Scientist: The target is oligoribonuclease, with this sequence: MSDTAPVSVPPVLPKSDLNFVWLDCEMTGLDPEKDRLLEIAVVVTGPELEPRVEGPVFAIHQSDALLDGMDAWNKGTHGRSGLIEKVRASTVTEAEAEQAILEFLARYVRKGVAPMCGNSIGQDRRFLVRYMPKLEAFFHYRNVDVSTLKELSRRWKPEVYASFKKAQKHTALADVHESIEELAHYRKHLLVP

The starting minibinder has this sequence: MTAKEIFDEFIPELKENAMESIKEVAKKIKKTGKLDVAAFMEVRYGQMEILEGKMNAKGVDYLDASEEERDEIQNELKAALLELVEEVAAQ

Modelled complex:
């Protein structure tokens, strides 16, 4: 009776309405009306912040004129991280990145159900509604903004606030993981049963 | 009642519920010639919050509706609000 085992295995993270979708964007600046996306990364987690499933990471092509027009801080920051070089070399458009991310997310969450998670995530959403409107519409309208818990920790438990250490790597994927770590930090030390 | 049926009853209330916000978006269109999509998104989400409250009061959870039904609601809400914005901007 020994027979062949099934070839497929269950996914590490089952599809669920309670999964969290985490994202971060890097931009040419802070104004969604004139600034553009440079990089986007997504990660899906279960409701307990584990396991984590990394989605695709895209550097999104932008014109030399746009990149050269950034202010000094953005040129310095994105130059040092290597992002400007990746963006110039990329052939990926905003629409292509959007489609690939949507295909990834659909494996783990239903459309319209998951909140958008990250730090100061409302700013990312303001860029997405303009430049990746199908991706923005994939989320529920609510956010899970870790910056809210950061501000509460700073006021109510400043030792918890001070003990979270930021790597400050300024890449979209690293920043996504850092947001997840920060929420886990506050879940453990700020939010009590 | 279904989420769509509650939404259909809600649709006639949009003008009264959102007129102040619609006027602000329309004012930006008159001034710049363009729709401020982020401001419009916030109007849509404000109306969704009111709508979900009405659904919850009737024992309906929006997220239990099918994806097709939720898409219909989102598309129709967006279209109805955009029509009102454009109507006010044309005045």
């Amino acid at each position: 009776m020994s027979d062949t085992a099934p070839v497929s295995v269950p996914p590490v993270l089952p599809k669920s309405d309670l999964n969290f979708v985490w994202l971060d964007c890097e931009m040419t600046g802070l104004d969604p009306e004139k600034d553009r996306l440079l990089e986007i990364a997504v990660v899906v987690t279960g409701p307990e912040l584990e396991p984590r499933v990394e989605g695709p990471v895209f550097a999104i092509h932008q014109s030399d004129a746009l990149l050269d027009g950034m202010d000094a801080w953005n040129k310095g920051t994105h130059g040092r991280s290597g992002l400007i070089e990746k963006v110039r070399a990329s052939t990926v458009t905003e629409a292509e990145a959007e489609q690939a991310i949507l295909e990834f997310l659909a494996r783990y969450v239903r459309k319209g159900v998951a909140p958008m998670c990250g730090n100061s995530i409302g700013q990312d959403r303001r860029f997405l509604v303009r430049y990746m409107p199908k991706l923005e519409a994939f989320f529920h309208y609510r956010n899970v903004d870790v910056s809210t818990l950061k501000e509460l920790s700073r006021r109510w438990k400043p030792e918890v606030y001070a003990s979270f250490k930021k790597a400050q790597k300024h890449t979209a994927l690293a920043d996504v993981h850092e947001s997840i770590e920060e929420l886990a930090h506050y879940r453990k030390h700020l939010l009590v049963p | 009642m279904t989420a769509k049926e509650i939404f259909d009853e809600f649709i006639p209330e949009l003008k009264e519920n959102a007129m102040e916000s619609i006027k602000e978006v329309a004012k930006k269109i008159k001034k710049t010639g363009k729709l401020d999509v982020a401001a419009f998104m916030e109007v849509r989400y404000g109306q969704m919050e009111i709508l979900e409250g009405k659904m919850n009061a009737k024992g309906v959870d929006y997220l239990d509706a099918s994806e097709e039904e939720r898409d219909e609601i989102q598309n129709e809400l967006k279209a109805a609000l955009l029509e009102l914005v454009e109507e006010v901007a044309a005045q």

Colleague: However believable they look, all the structures and binding effects here are computed, not measured.

Scientist: The first candidate is E52S+D71L. The binder's E52, in helix 2, hydrogen-bonds to target Y141, while D71, in helix 3, forms a salt bridge with target K111. What happens?

Colleague: It is a much poorer predicted binder than the starting design, with no reliable placement on the target. Losing both polar interactions may be responsible, but the two edits can't be judged separately.

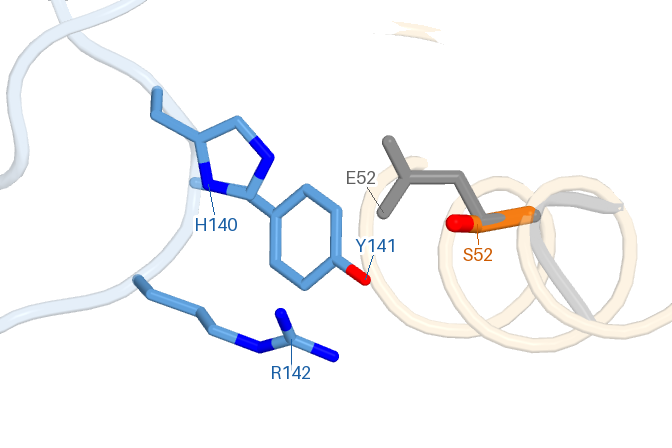
E52S laid onto the earlier design's pose, with the old side chain gray, the new one orange, and target H140, Y141 and R142 blue. Dashes in these pictures mark polar contacts in a single prediction; the discussion ignores those that don't recur across predictions.

Scientist: What about D71V alone, replacing the aspartate that pairs with target K111?

Colleague: That gives a poorer predicted binder. Valine only grazes K111 and has no charge to offer the lysine, which suggests the salt bridge matters.

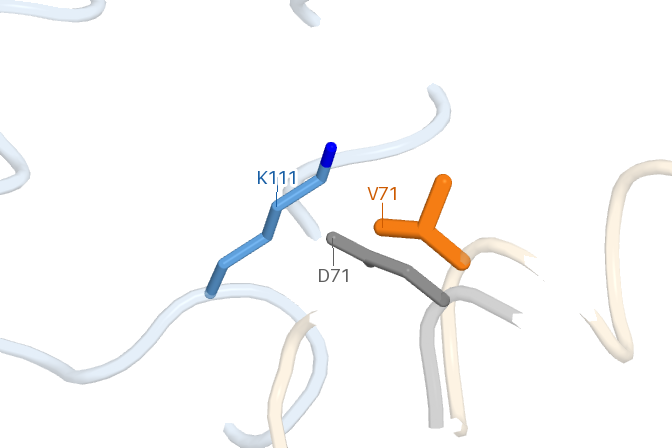
D71V beside target K111.

Scientist: E52L+D71Y revisits the binder's links to target Y141 and K111. How does it fare?

Colleague: As a predicted binder it is far poorer, and its position is too uncertain to read contacts from. Leucine can't hydrogen-bond through its side chain and tyrosine is uncharged, so presumably neither can stand in for a carboxylate.

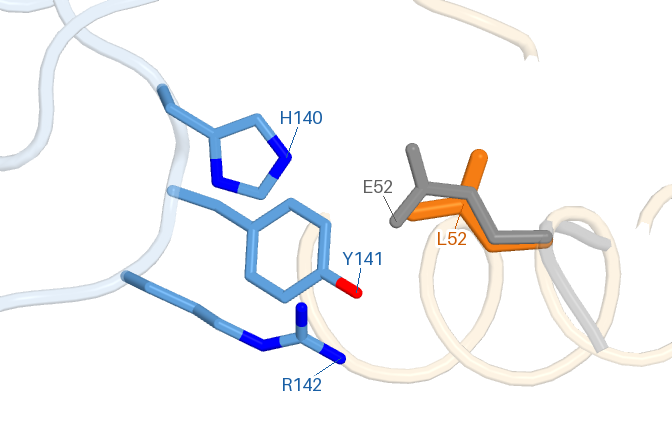
E52L overlaid on the earlier pose, with target H140, Y141 and R142.

Scientist: The binder's E67, in helix 3, rests against target K111. What does E67Y do?

Colleague: It makes a much poorer predicted binder, without a dependable pose. An acidic neighbor may suit that lysine better than a bulky ring, even without a salt bridge.

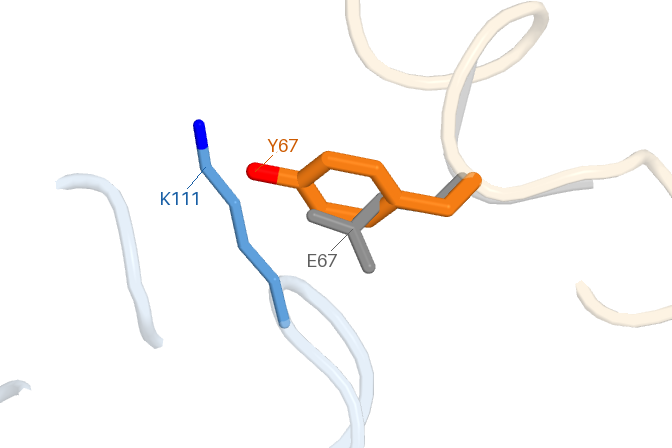
E67Y overlaid on the earlier pose, near target K111.

Scientist: Next is E49F+L63Y. The binder's E49, in helix 2, lies against target Y141. Its loop residue L63 touches target V113 and makes a backbone hydrogen bond to target R110.

Colleague: This is a poorer predicted binder, so the starting design stays. Y63 keeps those contacts and adds packing and a hydrogen bond with target H140. However, F49 hardly reaches Y141, and the binder's E52 loses its hydrogen bond to that tyrosine. The losses around Y141 may outweigh the gains.

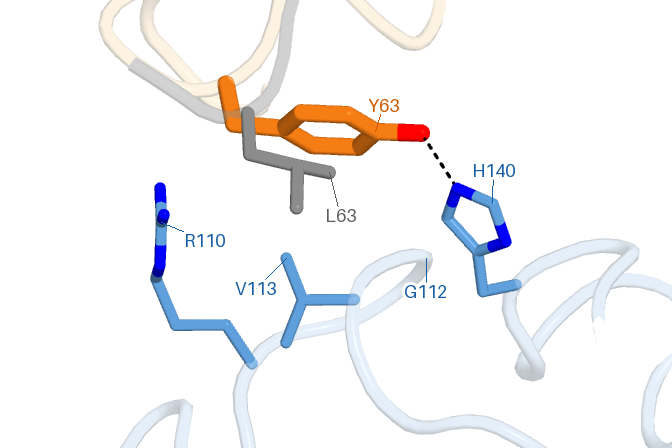
L63Y among target R110, G112, V113 and H140.

Scientist: The binder's neighboring loop residue, Y62, has no consistent contact with the target. What comes of Y62W?

Colleague: A better predicted binder, which becomes the best design so far. W62 only brushes target H140, but the binder's E52 gains a salt bridge with target R142. The larger ring may help indirectly, by adjusting how the loop and helix 2 sit.

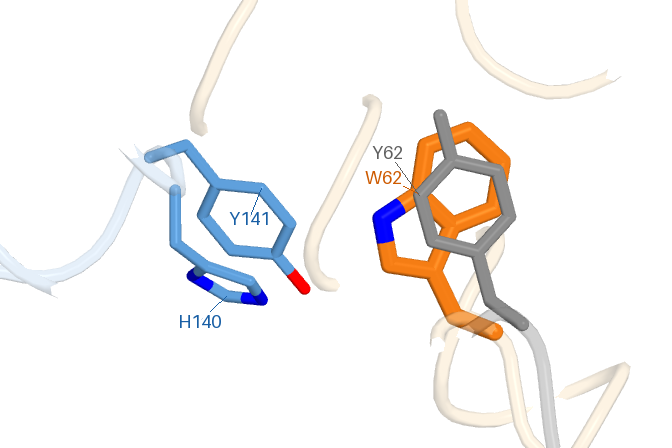
Y62W near target H140 and Y141.

Scientist: Building on that, consider D36W+W62T. The binder's loop residue D36 sits near a like charge, target E33, and W62 lightly touches target H140.

Colleague: The pair yields a poorer predicted binder. W36 scarcely meets E33, and T62 has no lasting target contact. Binder R44 gains a salt bridge to target E136, and binder Y45 a hydrogen bond to target R125, but these don't compensate. Losing the helpful W62 is a plausible cause, though W36 may contribute.

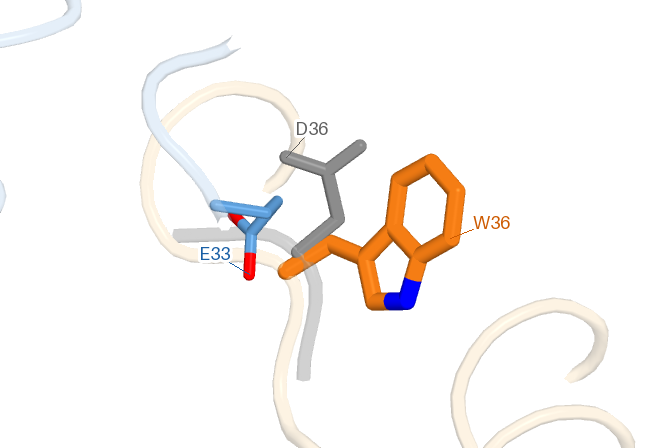
D36W beside target E33.

Scientist: In helix 2, the binder's V37 nestles against target V129. How does V37F compare?

Colleague: It comes out a poorer predicted binder, although the same R44 and Y45 bonds appear. F37 lies against target R130 instead, perhaps because the ring is too large for valine's place beside V129.

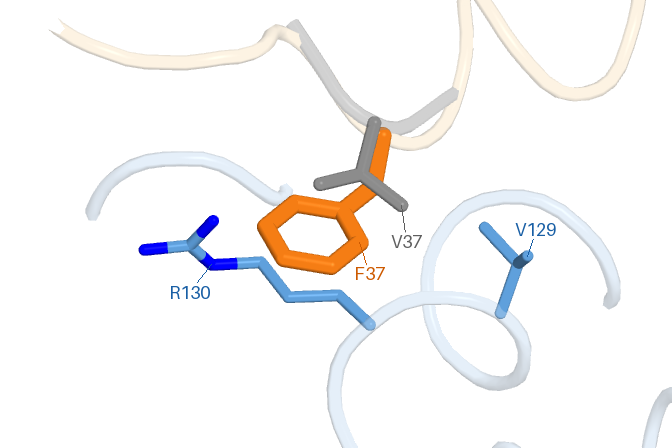
V37F with target V129 and R130.

Scientist: Now R70D+D71W, in helix 3. The binder's R70 hydrogen-bonds to the backbone of target K111, close to the like-charged target R110, while D71 pairs with K111's side chain.

Colleague: The result is a far poorer predicted binder that can't be placed with confidence. An acid near R110 might seem attractive, but the edits remove two side chains that hold K111, which probably costs more.

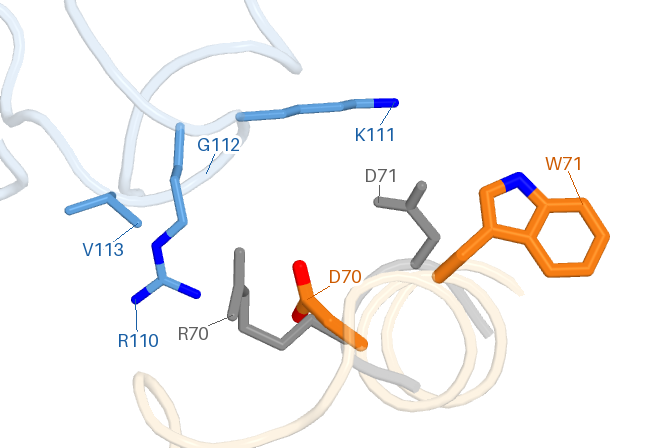
R70D+D71W overlaid on the earlier pose, with target R110, K111, G112 and V113.

Scientist: And L63F? In the best design so far, L63 touches target V113 and H140 and has its backbone bond to target R110.

Colleague: It is a comparable predicted binder, and leucine stays. F63 keeps all those contacts, so a ring seems tolerated. Elsewhere in the binder, the R44 and Y45 bonds appear, while E52 trades target Y141 and R142 for a hydrogen bond to H140. These changes may roughly cancel.

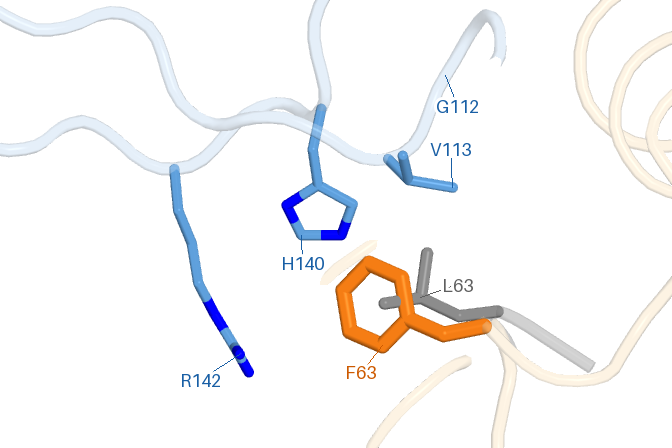
L63F among target G112, V113, H140 and R142.

Scientist: D36Y+D71E changes the binder's aspartate near target E33 and the one paired with target K111. What is the effect?

Colleague: Neither a better nor a poorer predicted binder emerges, so the edits aren't kept. Y36 leans on E33, E71 preserves the salt bridge, and binder E49 gains one with target R142. This fits the idea that charge matters more than length at position 71. Removing the like charge at 36 brings no evident benefit in this pairing.

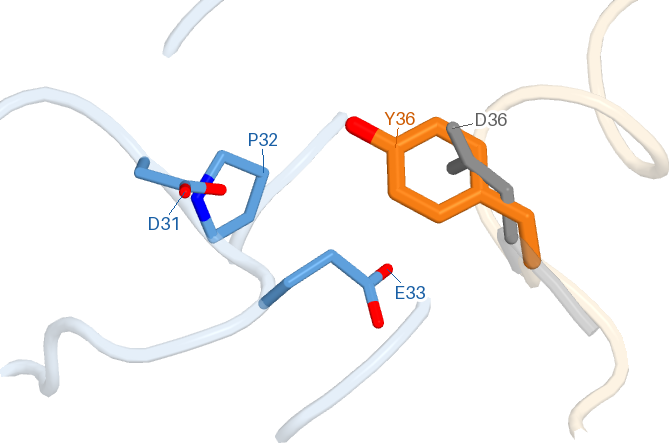
D36Y near target D31, P32 and E33.

Scientist: What about M41I+W62Q? The binder's M41, in helix 2, fits against target R125, V129 and E136, and W62 skims target H140.

Colleague: That candidate is a much poorer predicted binder, with no trustworthy pose. Branched isoleucine may fail to reach where flexible methionine does, and glutamine gives up the tryptophan ring. Either or both could be responsible.

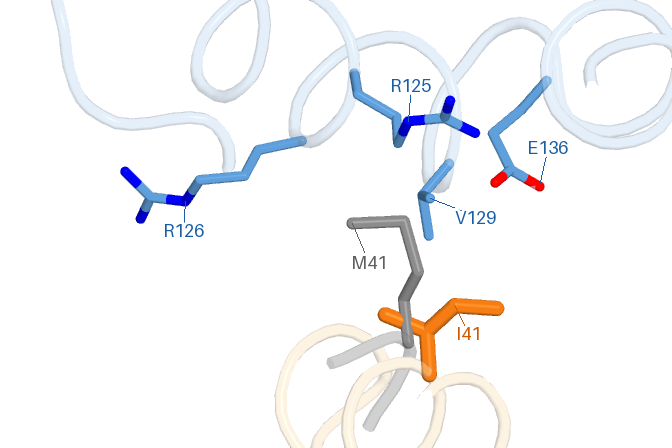
M41I with target R125, R126, V129 and E136.

Scientist: Take L35R+R70Q. The binder's loop residue L35 just reaches target E33 and R130, while R70 bonds to the backbone of target K111.

Colleague: This makes a far poorer predicted binder. R35 finds no stable partner on the target, and Q70 only skirts target residues R110 through V113. The binder's R44 and Y45 bonds appear, plus one from E52 to target H140, without rescuing it. The lost backbone bond is a likely factor, though this pair doesn't isolate it.

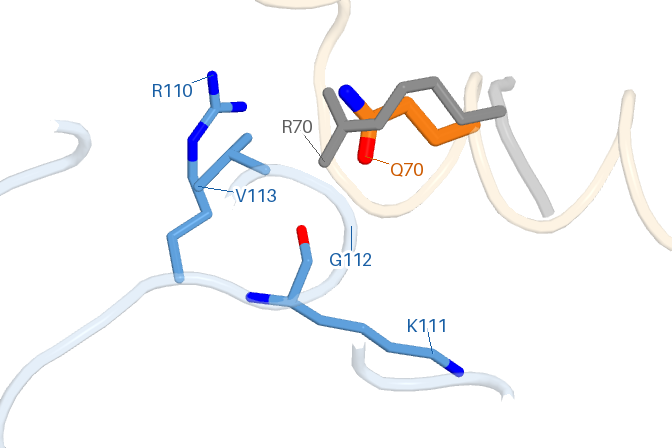
R70Q beside target R110, K111, G112 and V113.

Scientist: E52D shortens the binder's acid that hydrogen-bonds to target Y141 and pairs with target R142. How does it do?

Colleague: It is a better predicted binder, and D52 joins W62 in the best design so far. Aspartate keeps both interactions, and binder E49 also forms a salt bridge with R142. The shorter side chain may let both acids fit around the arginine, although that extra bridge appeared with D36Y+D71E without a net gain.

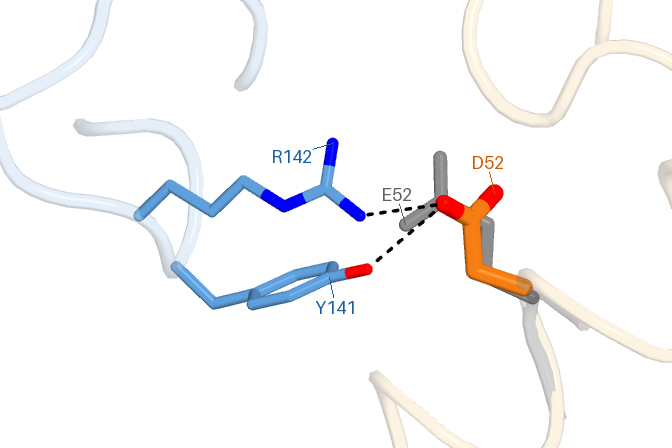
E52D with target Y141 and R142.

Scientist: The binder's R44, in helix 2, makes only glancing contact with target V129. What happens with R44K?

Colleague: Despite the conserved charge, it is a much poorer predicted binder. K44 has no persistent target contact, binder M41 loses its packing with target R125 and E136, and binder Y45 loses its packing with E136. Arginine may support this patch in a way lysine can't.

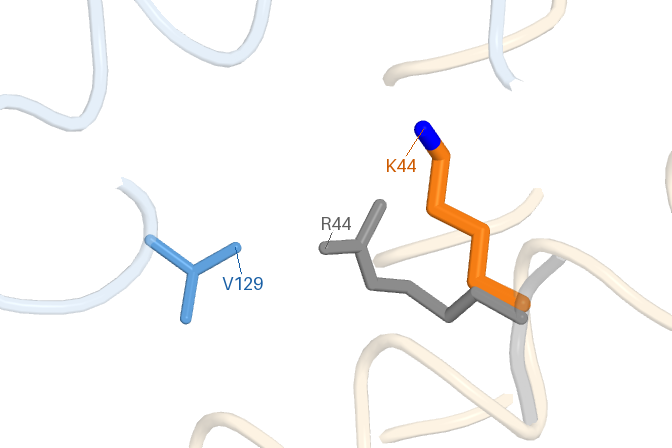
R44K near target V129.

Scientist: And R70W alone, replacing the binder's arginine that sits near target R110 and bonds to the backbone of target K111?

Colleague: A far poorer predicted binder results. W70 doesn't hold any target contact, binder E49 loses its bridge to target R142, and binder Y45 and L63 lose some packing. The R44 and Y45 bonds and closer contact between W62 and target H140 don't offset this. R70's backbone bond seems worth any repulsion from R110.

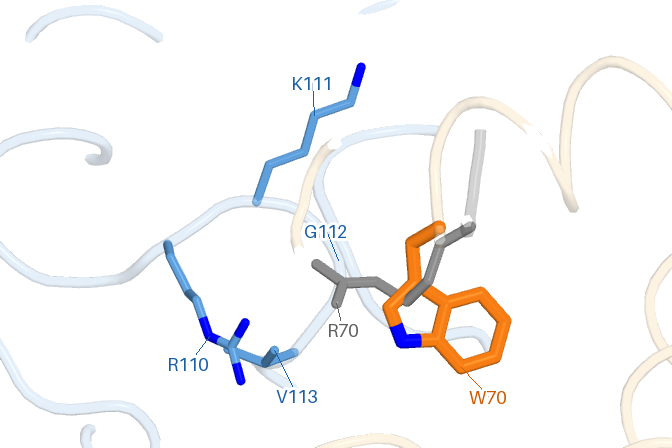
R70W beside target R110, K111, G112 and V113.

Scientist: I29L+Q74M edits binder helices 1 and 3, where neither residue consistently touches the target. What follows?

Colleague: It is a better predicted binder, and both edits are kept. Neither new residue makes regular target contact, but binder K28 gains a salt bridge with target E33, while D52 loses its hydrogen bond to target Y141. The helices may settle differently, but the contacts don't show which edit helps or why.

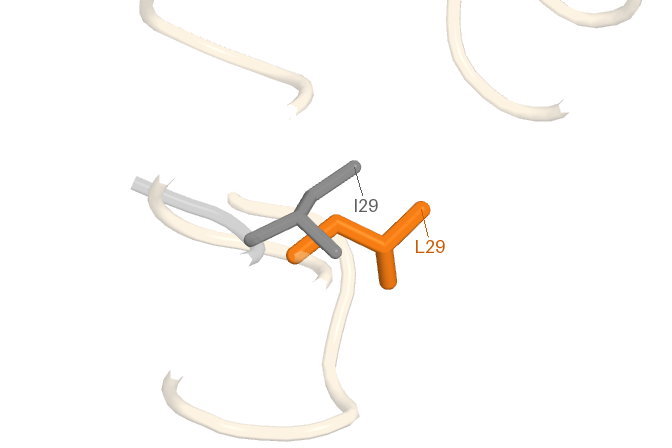
I29L, with no target residue near enough to draw.

Scientist: V37S puts a small polar side chain where the binder's valine meets target V129. How does that turn out?

Colleague: It gives a poorer predicted binder. S37 lies against target R130 instead, and D52 regaining its bond to target Y141 doesn't make up for it. Both serine and phenylalanine lose V129, suggesting that a compact hydrophobic side chain fits best.

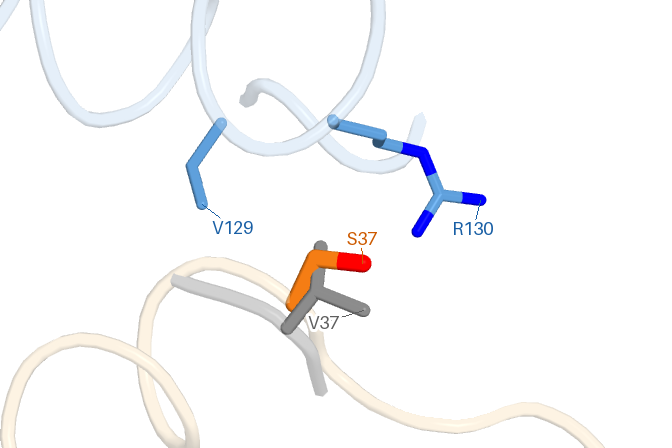
V37S with target V129 and R130.

Scientist: Which design is best overall?

Colleague: The one carrying I29L+E52D+Y62W+Q74M. It is a far better predicted binder than the start, with a confidently modelled interface. Its sequence is: MTAKEIFDEFIPELKENAMESIKEVAKKLKKTGKLDVAAFMEVRYGQMEILDGKMNAKGVDWLDASEEERDEIMNELKAALLELVEEVAAQ

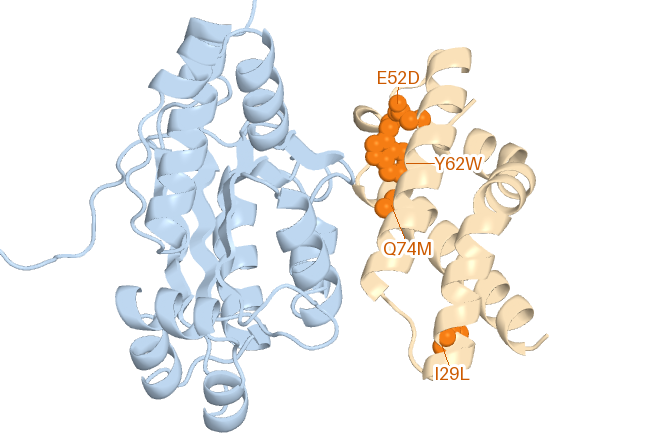
The whole final complex, with the target pale blue, the binder pale orange, and side chains that differ from the start as orange spheres.

Scientist: So what does this target want from a binder?

Colleague: Along binder helix 2, the predictions favor compact, hydrophobic V37 and flexible M41 against target V129, with arginine at 44 and Y45 bonding to target E136. Binder M48, E49 and the large loop aromatic W62 surround target Y141, while leucine or phenylalanine at 63 covers target V113 and H140.

They also favor complementary charges: binder E49 and a short acid at 52 for target R142, and E67 and an acid at 71 for target K111, with R70 holding that lysine's backbone. The best design also pairs its K28 with target E33 and its E42 with target R126, though neither position is edited directly.

They argue against replacing the acids around K111 and R142 with neutral side chains, removing R70, swapping R44 for lysine, or making position 37 bulky or polar. New contacts elsewhere generally fail to repay those losses, while edits outside the interface can still improve predicted binding.